Minibinder variants against a plant 2-C-methyl-D-erythritol 2,4-cyclodiphosphate synthase

A loop glycine, with no side chain to shield its backbone, was the most distinctive residue of the site on the target, 2-C-methyl-D-erythritol 2,4-cyclodiphosphate synthase from green plants. The binder was a helical protein of 77 residues. All structures and outcomes here were computed, and none came from an assay.

Target sequence: MASSSVFLASPILPSKPAQRRPLSLPSATSLPSSISAFPRSLRRPPPNSRPLTAVAAVSVEQQDSVKPAAQPSSPPPALPFRIGHGFDLHRLEPGLPLIIGGIDIPHDRGCEAHSDGDVLLHCVVDAILGALGLPDIGQIFPDSDPKWRGAASSVFVREAVKLMHEAGYELGNLDATLILQKPKLSPHKEAIRTNLCDLLGANPSVINLKAKTHEKVDSLGENRSIAAHTVVLLMRK

Starting binder: DDAELADDPEYQRLVSGARRYLRARLPNGADLETLIEQYIRFAEYLVREDPSPHMRRVVGGFFRFVLRYLRRWAAAQ

Co-folded model of the target and the binder:
Amino acid sequence: MASSSVFLASPILPSKPAQRRPLSLPSATSLPSSISAFPRSLRRPPPNSRPLTAVAAVSVEQQDSVKPAAQPSSPPPALPFRIGHGFDLHRLEPGLPLIIGGIDIPHDRGCEAHSDGDVLLHCVVDAILGALGLPDIGQIFPDSDPKWRGAASSVFVREAVKLMHEAGYELGNLDATLILQKPKLSPHKEAIRTNLCDLLGANPSVINLKAKTHEKVDSLGENRSIAAHTVVLLMRK
Amino acid sequence: DDAELADDPEYQRLVSGARRYLRARLPNGADLETLIEQYIRFAEYLVREDPSPHMRRVVGGFFRFVLRYLRRWAAAQ
Repeated sequence: MASSSVFLASPILPSKPAQRRPLSLPSATSLPSSISAFPRSLRRPPPNSRPLTAVAAVSVEQQDSVKPAAQPSSPPPALPFRIGHGFDLHRLEPGLPLIIGGIDIPHDRGCEAHSDGDVLLHCVVDAILGALGLPDIGQIFPDSDPKWRGAASSVFVREAVKLMHEAGYELGNLDATLILQKPKLSPHKEAIRTNLCDLLGANPSVINLKAKTHEKVDSLGENRSIAAHTVVLLMRK
Repeated sequence: DDAELADDPEYQRLVSGARRYLRARLPNGADLETLIEQYIRFAEYLVREDPSPHMRRVVGGFFRFVLRYLRRWAAAQ
């Protein structure tokens, strides 16, 4: 009972209380005891673009070469407020980790995608891009570009936020709904919400996250897919 | 051992998913230690949900597949 790892209830802390115990398996089992057997030399150093000046932000243009979709076609109209909506749905497949809102959720399957499969962050990106009148995530961050293929979805969120500020807007509020039959998200919702606030540079009072089942109906209710909706309000600075 | 798993449908689904995931993530600089930790937690979850001897064999073979994939990929860099 005390071992129940109630750290999940901690409202602001990151979701990795790590206190999770279990080295579930005695050495004899299957799981090679051997993370340490993986030589450190097999770790690639992160790509090092030092002396990385401002190029970081725009290094994308290198492969772009001809991807005008990576740029807004014109500044959005100077409306005091803009609304965006995102929707995303992914199949759940065995053998893939489940990443939602940047948080690794224990489960027996995860989202198939060309990235880390984070349906919530993809939705958030699409909502912001939509509010700005820009092409959707797949057009601005195409998987044909090596820079974006396989990238963590947080990279896309940071770029969308940059585009938002460049257009003269800031986040007003955001409301997101996740639809999935399993796993239960209540232990993870605060960690997800906190990570969203960090990625968006937003006060927790303007970020709302809901989770619903699909009443066992269709692929969502049969734990064969997961979906997200996001609505965002942007405010002119 | 792992040769006996080749015809196991659960093993094949797991390997198929992991192959697609790793193929997408590795070329964009995904951190190997992070990937390994993700798959350790994935494997631990699977065994916790089904601790049968069969599932332990399937998960063991699956995790060895992931490690072999990562080693081959690293060696090719």

That glycine, target G95, formed backbone hydrogen bonds with A18 in binder helix 2 and Y39 in binder helix 3. The starting binder served as the first reference, and each candidate was built from and compared with the reference of the moment. All mutations were in the binder.

The first candidate was R25->V + Y39->F. R25, in helix 2, lay against target D116 and G150 and hydrogen-bonded to the G150 backbone, while Y39 bonded to target G95 and rested on P97. The pair was predicted to be strongly deleterious. No reliable binding pose emerged, perhaps because neither new side chain could form hydrogen bonds.

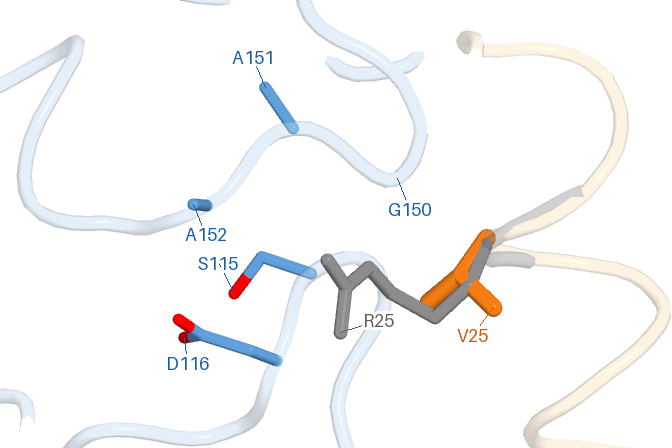
R25->V overlaid on the reference pose, with the old side chain gray, the new one orange and target residues, including D116 and G150, blue. Here and below, any dashes link polar atoms that lie close in one sampled model; the discussion ignores those that don't recur across predictions.

Y21->L replaced a helix 2 ring that sat against target L96 and P97. This candidate scored far below the reference and could not be placed with confidence. Leucine probably lacked the reach and flat face needed to cover that patch.

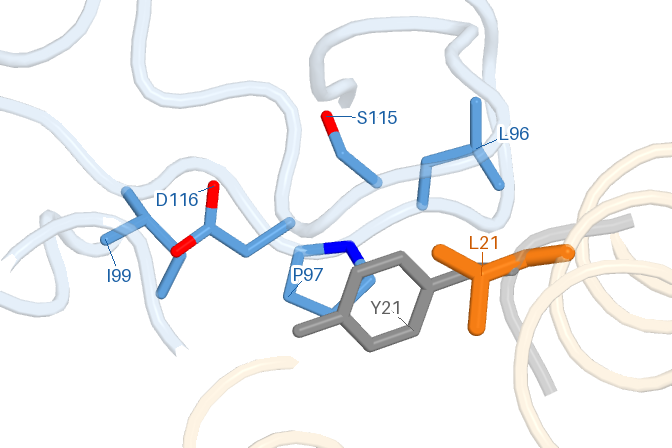
Y21->L beside target L96, P97 and D116.

In I40->L + F62->T, I40 of helix 3 had no persistent target contact, and F62 of helix 4 touched target G95. A much weaker binder was expected. Its pose was uncertain, and trading a large aromatic for a small polar residue may have loosened the helical bundle, although neither mutation was tried alone.

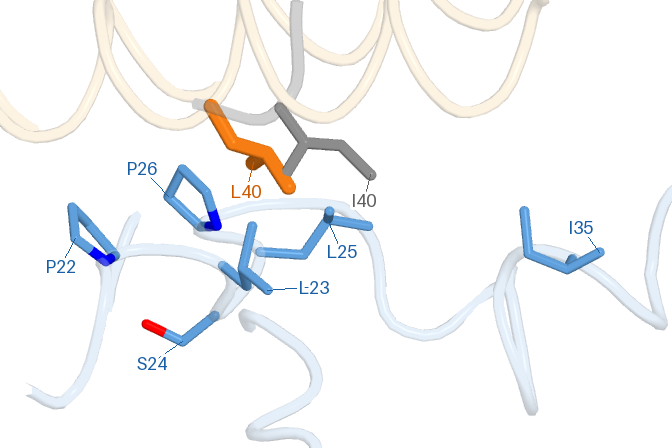
I40->L with target L23, L25 and I35.

R20->M + N28->E altered a helix 2 arginine salt-bridged to target E112 and a loop asparagine that hydrogen-bonded to the target R149 backbone. The prediction was strongly deleterious, with no dependable pose. Methionine could not keep the salt bridge and glutamate had no side-chain hydrogen-bond donor, so either could have been responsible.

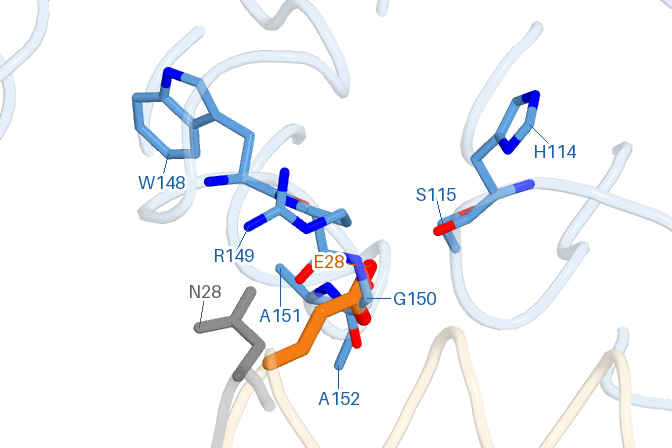
N28->E overlaid on the reference pose near target R149 and G150.

V59->A trimmed a helix 4 residue with no lasting target contact. The candidate scored far above the starting binder and became the reference. A59 also stayed clear of the target, but the pose shifted, adding hydrogen bonds from binder N28 to the target P146 backbone and from binder Y45 to target H107. The effect was presumably indirect, since alanine suits a helix better than valine and may have let the bundle settle differently.

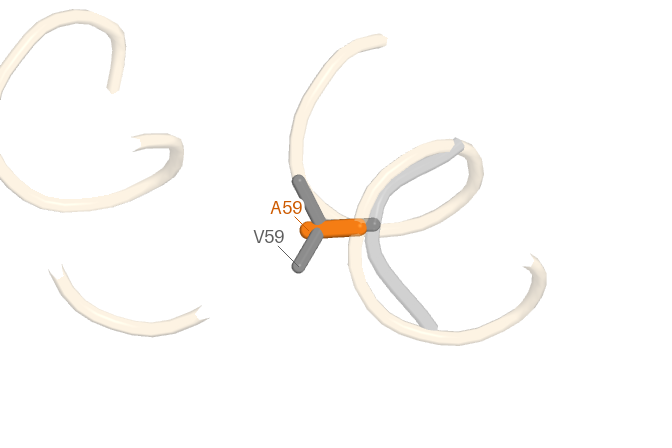
V59->A with the old binder overlaid on the new pose and no target residue near enough to draw.

L26->I + E33->P changed positions in helices 2 and 3, neither in steady contact with the target. The pair was predicted to be neutral and was not kept. The pose differed, but both positions stayed off the interface, which may explain the tolerance.

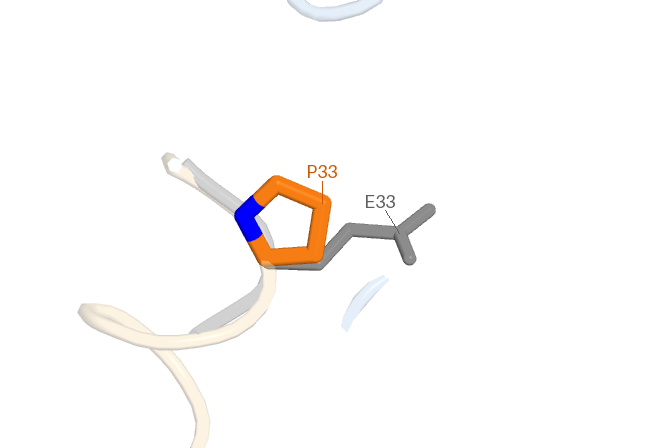
E33->P with the old binder overlaid on the new pose and no target residue in range.

Y39->R + F42->R replaced the tyrosine bonded to target G95 and a helix 3 neighbor that covered target G95, L96, P97 and D108. This candidate was expected to bind far more weakly. No convincing pose remained, plausibly because charged side chains fitted poorly against the largely nonpolar stretch the rings had covered.

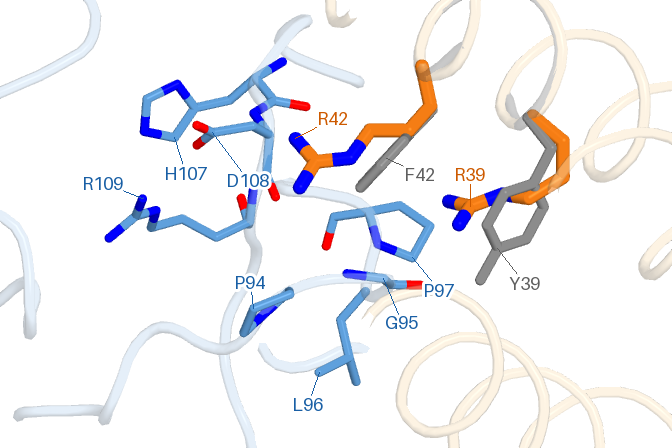
Y39->R + F42->R overlaid on the reference pose around target G95, L96, P97 and D108.

F42->S + W73->F changed the same phenylalanine, along with a helix 4 tryptophan that had no regular target partner. It scored below the reference. In a different pose, binder S42 hydrogen-bonded to the backbone of target G95 and D108, and binder F73 met target L42. The new bonds may not have repaid the lost nonpolar surface, though the mutations were not separated.

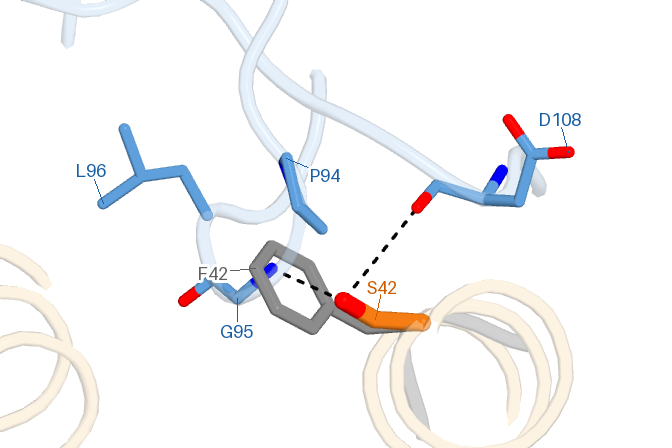
F42->S in the new pose, with target G95, L96 and D108.

I40->M + Y45->F paired the noncontacting I40 with a helix 3 tyrosine that lay along target P106, H107 and D108 and hydrogen-bonded to H107. The candidate scored about level with the reference, which stood. F45 kept the packing without the hydrogen bond, and a shift settled binder Y39 against target G95. The ring at position 45 seemed to matter more than its hydroxyl.

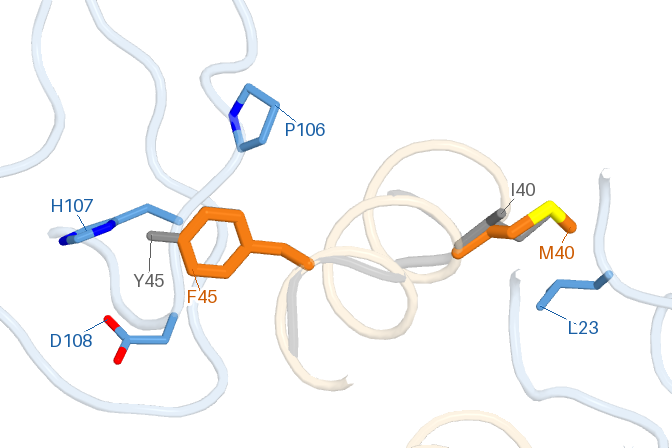
I40->M + Y45->F in the new pose, with target L23, P106, H107 and D108.

R13->F exchanged a helix 2 arginine that leaned on target P94. The mutation was predicted to be deleterious. F13 still touched P94, in a different pose, so the contacts did not explain the decline.

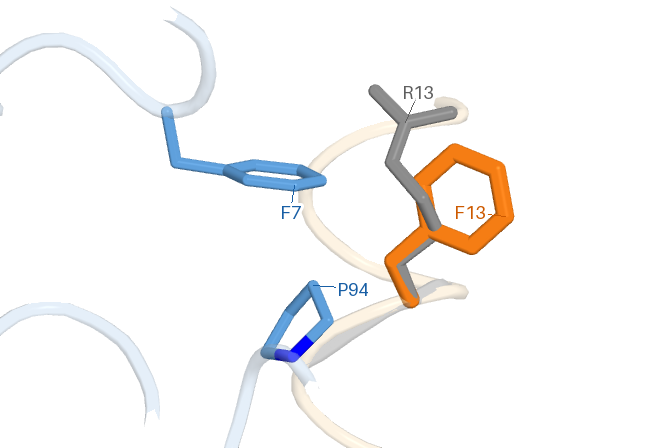
R13->F in the new pose, near target F7 and P94.

L14->F + F42->E involved another helix 2 contact with target P94, plus the ring over target G95 to P97 and D108. The result scored far below the reference and had no trustworthy pose. Glutamate may have been repelled by target D108, and the bulkier binder F14 may have crowded target P94.

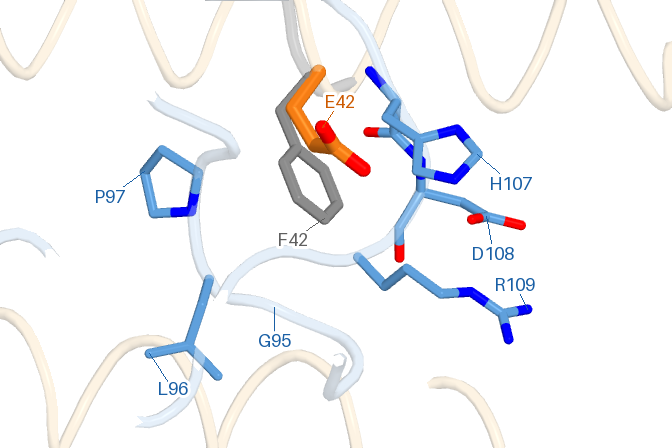
F42->E overlaid on the reference pose, facing target G95, L96, P97 and D108.

P27->F + G29->L enlarged two binder loop residues that lacked stable target contacts. The predicted effect was neutral, and the reference was retained. As the pose shifted, binder F27 met target R149 and G150, and binder A24 met target H114. However, binder R25 lost its packing against target G150, and binder N28 lost its bonds to the target P146 and R149 backbone. Gains and losses apparently canceled.

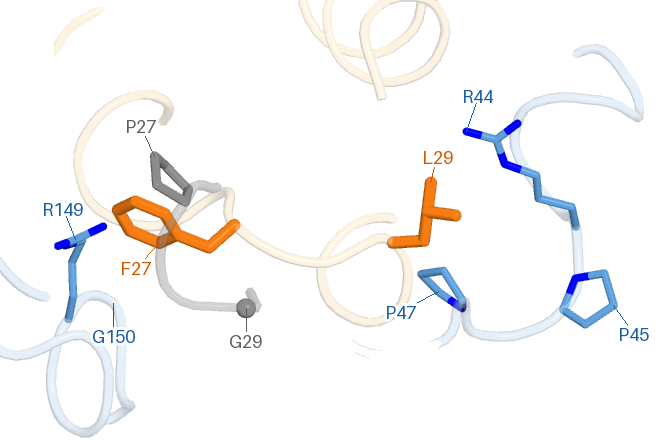
P27->F + G29->L in the new pose, with target R44, P45, R149 and G150.

L32->F + E37->D changed two helix 3 residues, neither consistently touching the target in the reference. The candidate scored about the same and was set aside. It adopted a different pose with binder F32 against target L8 and I12, a contact that seemed to bring no net benefit.

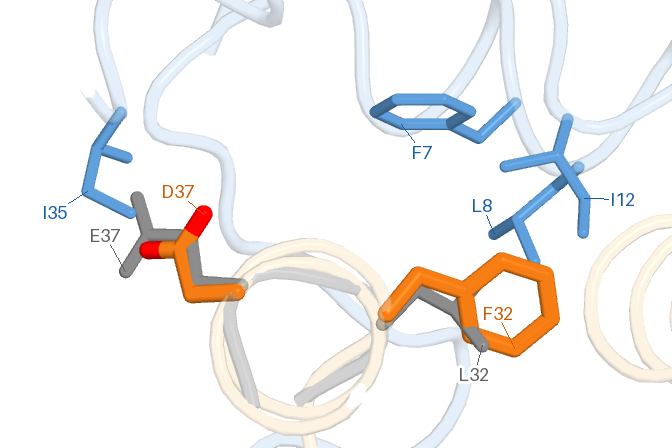
L32->F + E37->D in the new pose, with target L8, I12 and I35.

F42->M put a flexible side chain in place of the ring on target G95, L96, P97 and D108. This was expected to be a stronger binder and became the reference, carrying V59->A with it. M42 touched the same residues in a different pose. Methionine probably preserved the nonpolar cover that arginine, serine and glutamate could not, while following the loop's shape better than phenylalanine.

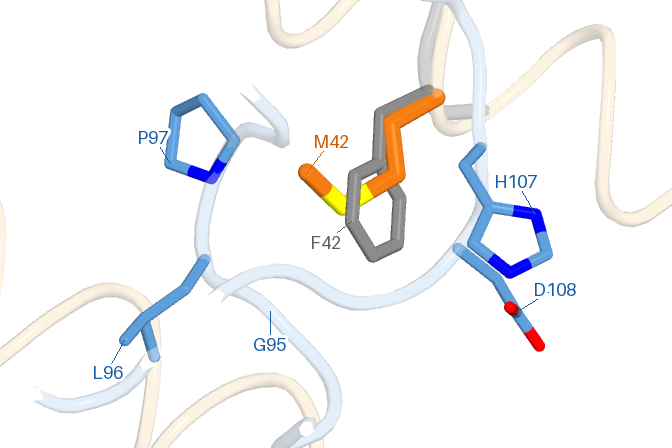
F42->M in the new pose, against target G95, L96, P97 and D108.

A24->R + I40->R placed arginines in helices 2 and 3, at positions without steady target contacts. The pair was predicted to be beneficial, and both joined the reference. R24 formed a salt bridge with target E112, hydrogen-bonded to the backbone of A113 and S115, and lay against H114 and G150. R40 bonded to the target P32 backbone and touched S33. The shifted pose also brought binder Y21, R25 and N28 into added contact with target D116, G150 and P146, respectively. Arginine's length and hydrogen-bond donors likely suited these loops, but the credit could not be divided.

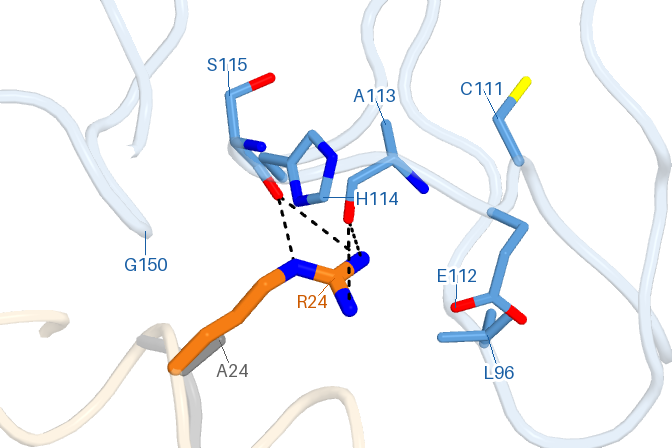
A24->R in the new pose, among target E112, A113, H114, S115 and G150.

R24->P replaced the arginine that now engaged target E112 through S115 and G150. The candidate scored far below the reference, with no credible pose. Proline could not make those polar contacts and probably also distorted helix 2, so the drop did not reveal the arginine's value alone.

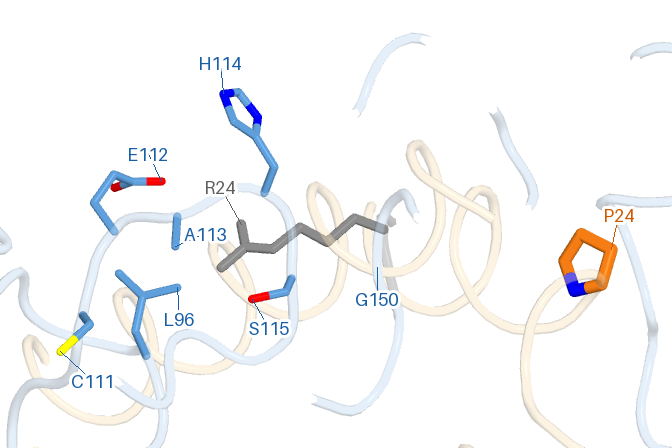
R24->P overlaid on the reference pose, near target E112, H114 and S115.

Y39->I + W73->E changed the tyrosine on target G95 and P97, together with the noncontacting helix 4 tryptophan. The combination was predicted to be strongly deleterious. I39 still touched target P97 but lacked the G95 hydrogen bond, and E73 only grazed target L42. In the shifted pose, binder F62 reached target G95, but binder Y21 left target D116 and binder N28 lost its bonds to the target P146 and K147 backbone. Loss of the tyrosine was a plausible cause, though it was not isolated.

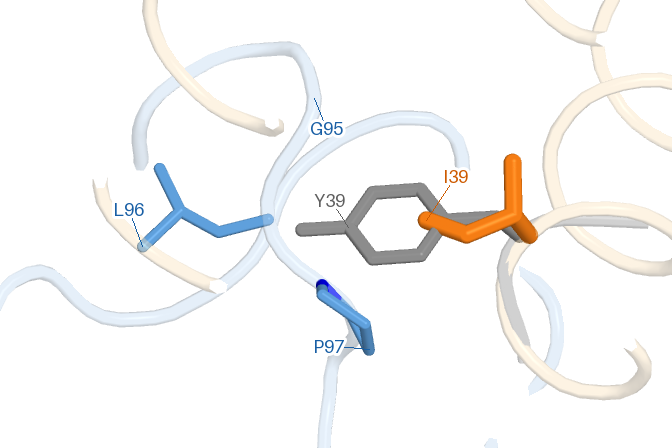
Y39->I beside target G95, L96 and P97.

The best design overall carried A24->R + I40->R + F42->M + V59->A. It scored far above the starting binder, and its interface was predicted with confidence.

Final binder: DDAELADDPEYQRLVSGARRYLRRRLPNGADLETLIEQYRRMAEYLVREDPSPHMRRVAGGFFRFVLRYLRRWAAAQ

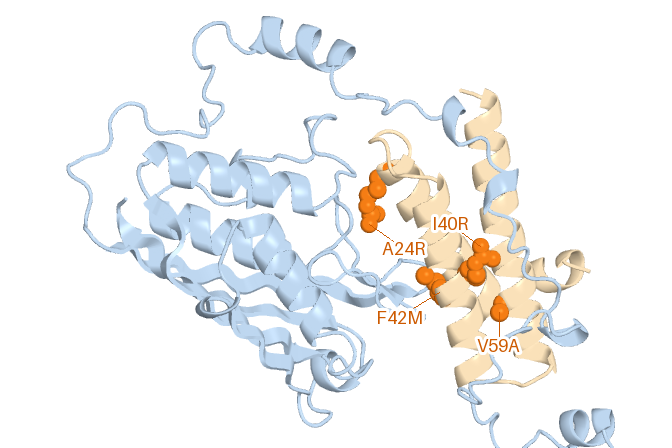
The final complex, with the target pale blue, the binder pale orange and side chains that differ from the start as orange spheres.

The predictions favored a binder that covered the target loop from P94 to P97 with aromatic and nonpolar side chains: tyrosine at binder position 21, methionine ahead of phenylalanine at 42, and probably tyrosine at 39 to bond with the target G95 backbone. Either tyrosine or phenylalanine appeared to serve at binder position 45, along target P106 to D108. Around this center they favored hydrogen-bond donors, with binder arginines at 20 and 24 facing target E112, and binder R25, N28 and R40 reaching loop backbone, although that evidence came mostly from paired mutations. Arginine was preferred to phenylalanine at binder position 13, and alanine to valine at 59, away from the interface. The predictions disfavored leucine at 21, proline at 24, and every candidate that removed Y39 or put a charged or small polar side chain at 42.